The binder covered a helical patch and its neighbouring loops on a GNAT family N-acetyltransferase from Lacticaseibacillus, a surface that mixes nonpolar and charged side chains. All structures and binding effects here were computed, and only experiments could confirm them.

Target sequence: MLTFKPVSAMSDRKAALALYQAAPDYFRLTHQPAPTRATVTSDRLAKPQDAPAEAKHYGLLLENAVPVGVLDLLVGYPDAGTVYIGLLLFAEPNQHRGLGRQAVAQLAERFKDYQRLRVAVVDDNKPAAAFWQAQGFVPVSATTTDLGDLNVVAVTIMDKPLAAK

Starting 80-residue minibinder: MFFYKSLATIIKNEKNKETYAFFLAKLESDYKAIIYNEDKDDDDYIVFPITKKQYKILKEYVKKNIDDYEKIIPILLKKQ

Backbone model:
Amino acid sequence: MLTFKPVSAMSDRKAALALYQAAPDYFRLTHQPAPTRATVTSDRLAKPQDAPAEAKHYGLLLENAVPVGVLDLLVGYPDAGTVYIGLLLFAEPNQHRGLGRQAVAQLAERFKDYQRLRVAVVDDNKPAAAFWQAQGFVPVSATTTDLGDLNVVAVTIMDKPLAAK
Amino acid sequence: MFFYKSLATIIKNEKNKETYAFFLAKLESDYKAIIYNEDKDDDDYIVFPITKKQYKILKEYVKKNIDDYEKIIPILLKKQ
């Protein structure tokens, strides 16, 4: 069972940075520079202008009180039926242990009254696309995004339908 | 419309040794710069509304990894 701890204190921000630094392939495949403390802070504070502050949830994922990953959500965005997963990242030593599958299952149960989970996957990040497909996400559109303000990158929007009540 | 963030960088105030996260944001014609004091344990940050011209200058500073508080802050405080 993974638990969620919001990031705020300096110790939380340092733990998130250590997890980012332990996942270098994600940054390479998404065309981002090596992460810094500012990367964590910008991820924590950034949200769409039209999303209310309470929609944003940025925190550590804990396994038995040990930080193993980072989760970034927008609940009810871009519409009321959608939970948008902006980031689900595990340190590379923690990958391939079923933690990603467990996290998605926990999110699906927690947000079962929503219509869908949504991700935007950078097209060059093929391992992430395969992971999301294995969790029941299906492509719904193609677009671009300005990741890191260096280059516009191609992304695929993928949705996982949630069980209707 | 989505609110896109730029690359984030660290800027340093050499006088007081404080360290800040600095990043830019835009949505259509609405441009902002955000500064957060990394040496604090709170959620407080400062938002500077900025012009498109200021955004372009600061974006180049972030790309060049210019971390000097005394170069960045005067740009944020200029009117226009």

Each trial made replacements in the binder and was compared with the working design, the best one up to that point.

## Trial 1

With isoleucine 10 to leucine and aspartate 42 to glycine, predicted binding improved, and both were kept. Leu10, on the first strand, rested against target Ala38 as isoleucine had. Loop position 42 only grazed the target before and after, so the contacts did not explain the gain.

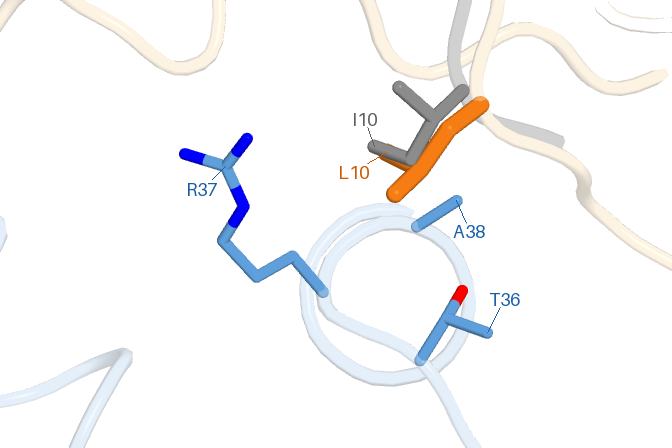
Isoleucine 10 to leucine near target Thr36, Arg37 and Ala38, with the old side chain gray, the new one orange and target residues blue. Throughout, dashed lines are the polar contacts of just the one model drawn; the discussion ignores those that don't recur across predictions.

## Trial 2

Methionine 1 to leucine with glutamate 38 to lysine sharply decreased predicted affinity, leaving no reliable pose. Met1 had only brushed target Tyr77, whereas loop residue Glu38 had formed a salt bridge with target Arg13, hydrogen-bonded to Thr41 and leaned on Arg37. A positive charge between two arginines was the likelier cause.

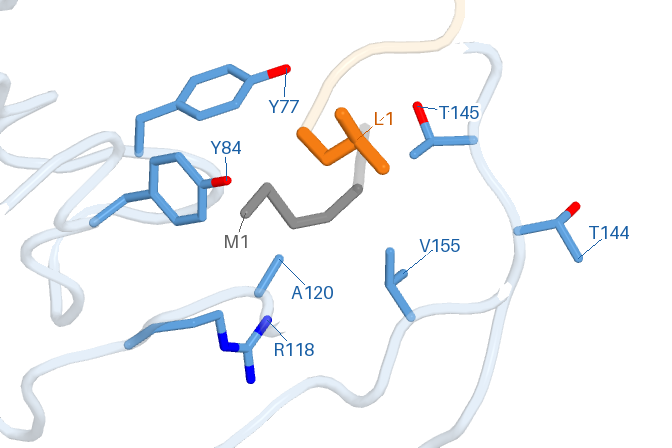
Methionine 1 to leucine, laid onto the earlier pose, near target Tyr77 and Tyr84.

## Trial 3

Lysine 59 to arginine left predicted binding essentially unchanged and was not kept. This helix position retained its charge and touched target Asp149 more fully, to no evident benefit.

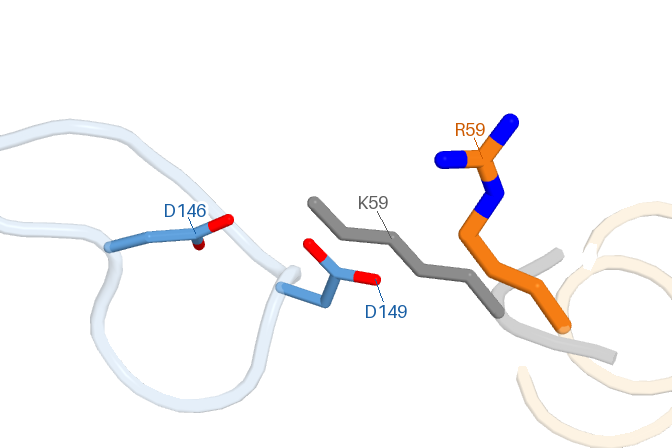
Lysine 59 to arginine near target Asp146 and Asp149.

## Trial 4

Leucine 10 to alanine with tyrosine 36 to proline underperformed heavily in silico, and no dependable pose emerged. Tyr36, on the third strand, had hydrogen-bonded to target Arg13 and Arg44 and lain against Thr41 and Leu45. Proline lacks that ring and hydroxyl and tends to disrupt strands, while alanine offers target Ala38 less surface. Either could have been responsible.

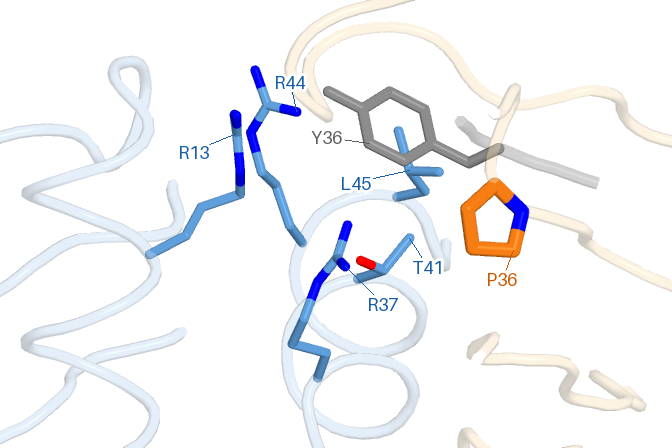
Tyrosine 36 to proline near target Arg13, Thr41, Arg44 and Leu45.

## Trial 5

Methionine 1 to glutamine and tyrosine 4 to aspartate scored about level with the working design, which stayed. Gln1 gained a hydrogen bond to target Tyr77, while loop position 4 had no lasting contact with either side chain.

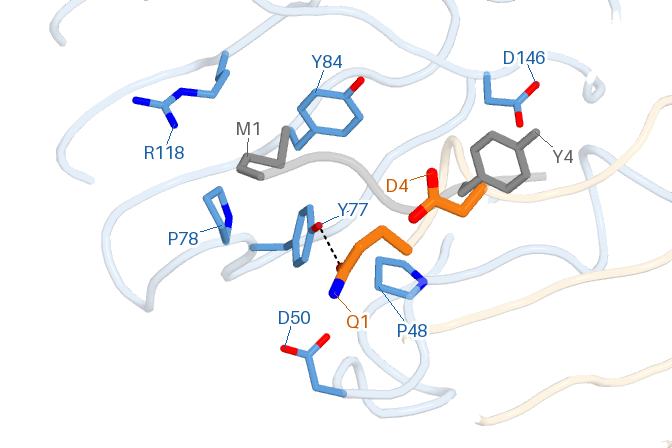
Methionine 1 to glutamine and tyrosine 4 to aspartate near target Tyr77, Tyr84 and Asp146.

## Trial 6

Lysine 5 to glutamate with leucine 10 to alanine greatly reduced predicted binding, and the binder could not be placed reliably. Loop residue Lys5 had formed a salt bridge with target Asp43, which would be expected to repel glutamate. However, Ala10 had also featured in the large drop of trial 4, so charge alone could not be blamed.

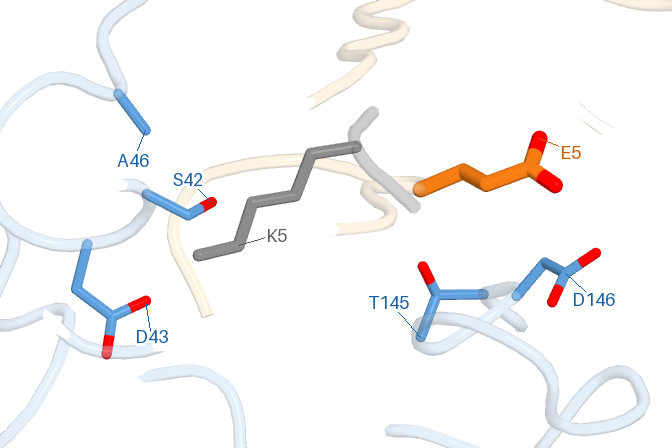
Lysine 5 to glutamate near target Ser42, Asp43 and Ala46.

## Trial 7

Phenylalanine 2 to valine with leucine 10 to tryptophan was far inferior by the score and gave no trustworthy pose. Phe2 had rested on target Ile157, which valine might not reach, and tryptophan may have been too bulky against target Ala38. Both a smaller and a larger residue at position 10 had now accompanied large losses, though never alone.

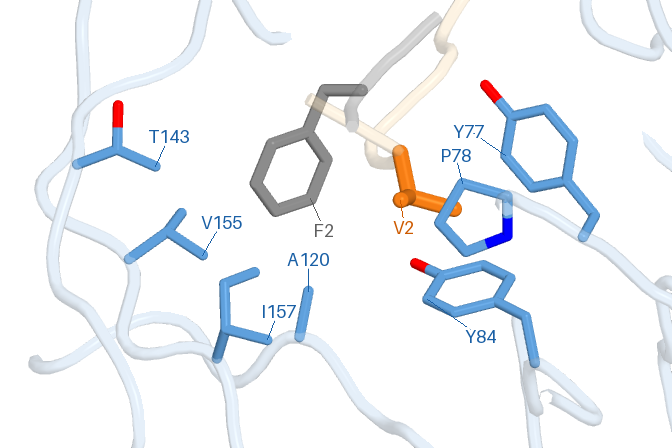
Phenylalanine 2 to valine near target Tyr84, Val155 and Ile157.

## Trial 8

After tyrosine 4 to glutamate and leucine 7 to glutamine, predicted affinity hardly moved, and neither was kept. Glu4 skimmed target Thr145 and Asp146. Loop residue Gln7 held on to target Pro33 but lost Leu147 and Gly148, while binder Lys5 picked up target Ala46.

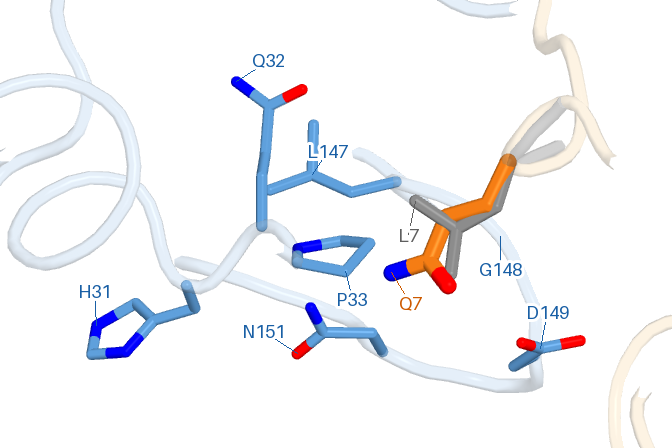
Leucine 7 to glutamine near target Pro33, Leu147 and Gly148.

## Trial 9

Phenylalanine 2 to arginine outperformed the working design in silico and was carried forward. This loop residue traded its contact with target Ile157 for salt bridges to Asp43 and Asp72 and packing against Gly86 and Leu87. Binder Met1 also gained backbone hydrogen bonds with target Tyr84 and Ala120. The lone replacement earned the credit, plausibly because a long, positive side chain could reach both acids.

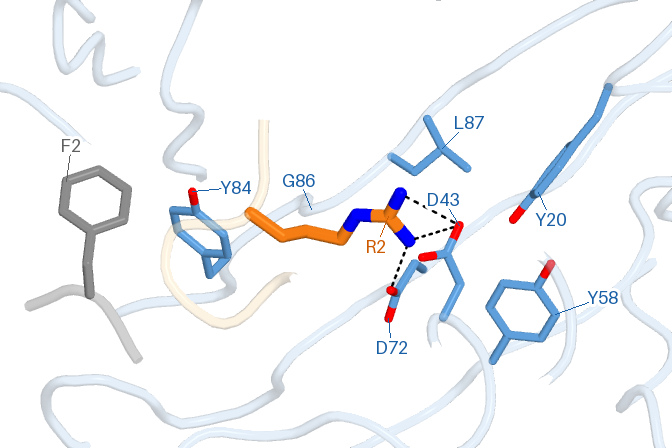
Phenylalanine 2 to arginine, with the old binder laid onto the new pose, near target Asp43, Asp72 and Leu87.

## Trial 10

Leucine 7 to glutamine with tyrosine 45 to histidine increased predicted affinity, and both joined the working design. Gln7 kept target Pro33 and swapped Leu150 for Gln32, while loop residue His45 lay on target Leu45 as tyrosine had. The pose shifted: binder Phe3 reached target Lys47 and binder Lys5 hydrogen-bonded to Ser42, but Met1 lost its new bonds. Gln7 had brought no gain in trial 8, which hinted at His45, although the background differed.

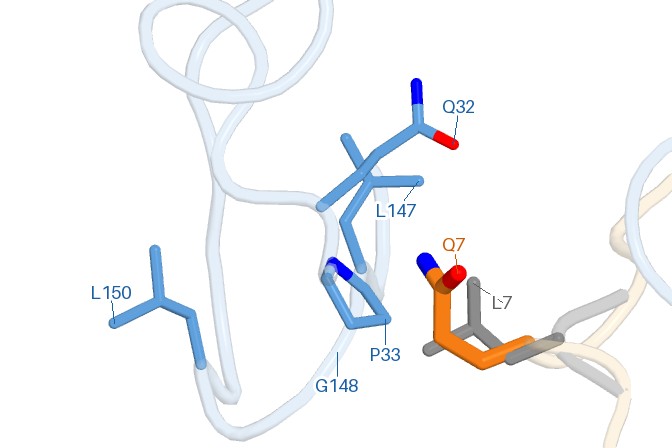
Leucine 7 to glutamine near target Gln32, Pro33 and Leu150.

## Trial 11

Predicted binding was reduced by aspartate 30 to methionine with lysine 40 to alanine, and both were dropped. Met30, on the third strand, still touched target Gln49 but lost the backbone hydrogen bond to it. Loop residue Ala40 likewise lost a backbone bond to target Arg13. Since both new residues could still form such bonds, the backbone may have moved.

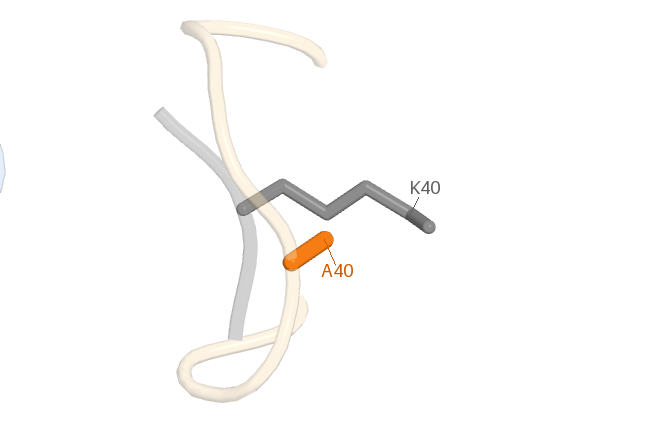
Lysine 40 to alanine, with no target residue close enough to be drawn.

## Trial 12

Alanine 25 to arginine and leucine 27 to glutamate, both on the second strand, underperformed in silico and were discarded. Arg25 merely brushed target Ala46 and Lys47. Glu27 hydrogen-bonded to the backbone of target Gln49 but left Asp50, perhaps through charge repulsion. The pose moved, costing binder Lys5 its contacts with target Ser42 and Ala46.

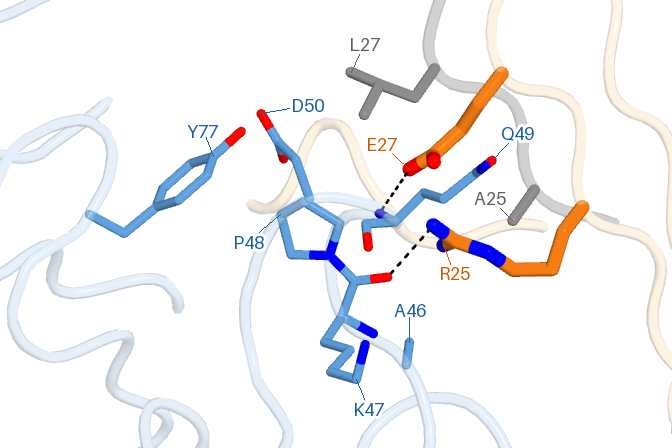
Alanine 25 to arginine and leucine 27 to glutamate near target Lys47, Gln49 and Asp50.

## Trial 13

Tyrosine 4 to glutamine with leucine 27 to tyrosine was equivalent by the score and was not adopted. Gln4 added a hydrogen bond to the backbone of target Asp146. Uncharged Tyr27 kept target Asp50 and exchanged Gln49 for Pro48, while binder Asp30 lost its bond to Gln49. Gains and losses may have cancelled.

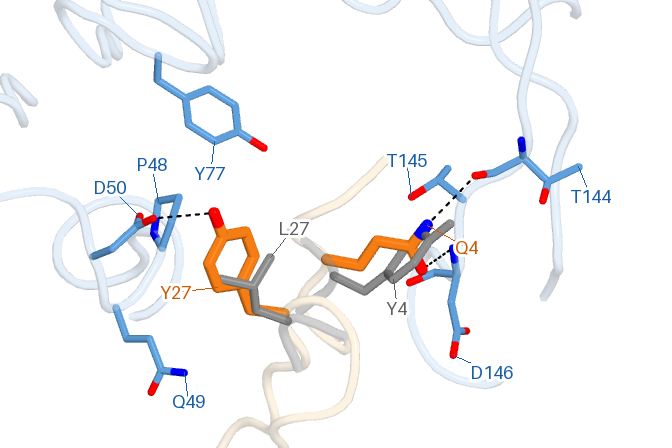
Tyrosine 4 to glutamine and leucine 27 to tyrosine near target Pro48, Asp50 and Asp146.

## Trial 14

Phenylalanine 3 to tyrosine and aspartate 30 to asparagine left predicted binding about the same, so the working design stood. Tyr3 preserved the ring contact with target Lys47 and Pro48 and added a hydrogen bond to the Lys47 backbone. Asn30 kept the backbone bond to target Gln49, suggesting that it needed no negative charge.

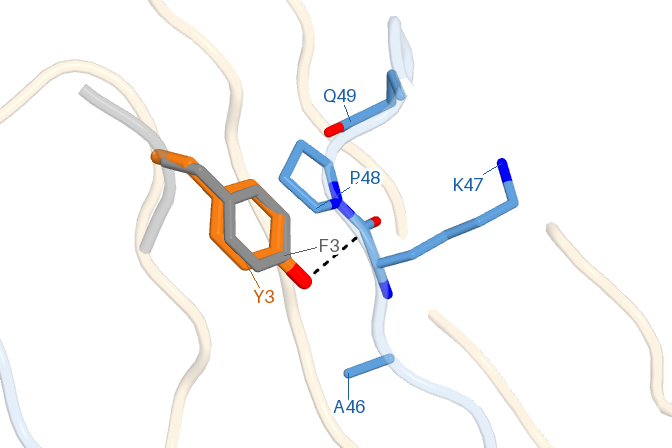
Phenylalanine 3 to tyrosine near target Lys47 and Pro48.

## Trial 15

Glutamine 7 to isoleucine with aspartate 43 to glycine was superior by the score, and both were kept. Nonpolar Ile7 sat against target Pro33 and Gly148. Binder Gly43 gave up a salt bridge to target Arg44, yet binder Phe23 gained contact with target Leu45, and binder Asp41 with Met10. Better packing or a more flexible loop could have been the reason.

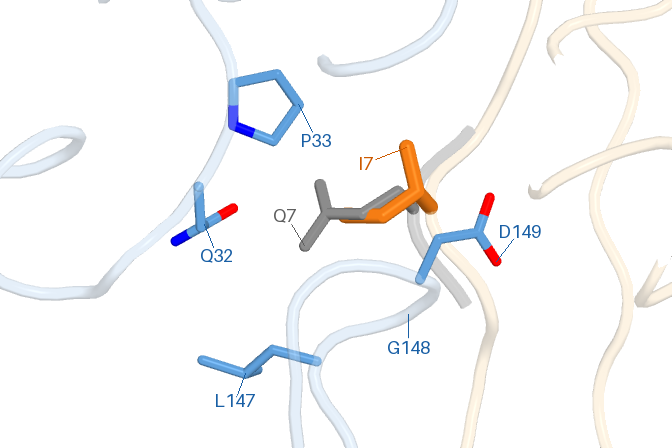
Glutamine 7 to isoleucine near target Pro33 and Gly148.

## What the predictions favor

Trial 15 gave the best design, with predicted binding far improved over the start and a confidently modelled interface. It carried Arg2, Ile7, Leu10, Gly42, Gly43 and His45.

Final sequence: MRFYKSIATLIKNEKNKETYAFFLAKLESDYKAIIYNEDKDGGDHIVFPITKKQYKILKEYVKKNIDDYEKIIPILLKKQ

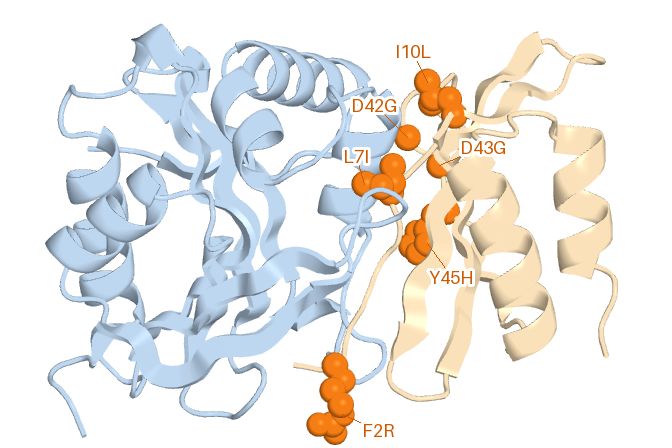
The final complex, with the target pale blue, the binder pale orange and the side chains that differ from the start as orange spheres.

The predictions favored a medium aliphatic residue at binder position 10 against target Ala38, and the nonpolar binder residues Ala21 and Phe23 along the same helix. Binder Tyr36 and Glu38 supplied a hydrogen-bonding ring and an acid for target Arg13 and Thr41, while binder Lys5 supplied a positive charge for target Asp43. Arginine helped at position 2, although its salt bridges were not seen in the final model.

Toward the edges, binder position 3 accepted either aromatic residue tried, 27 took leucine or tyrosine, 7 took aliphatic or polar residues, and 4 was permissive. Backbone bonds from binder positions 30 and 40 to target Gln49 and Arg13 looked worth preserving.

The replacements to avoid, all inferred from paired changes, were charge reversals at binder positions 5 and 38, proline at 36, alanine or tryptophan at 10, and an acid at 27 beside target Asp50.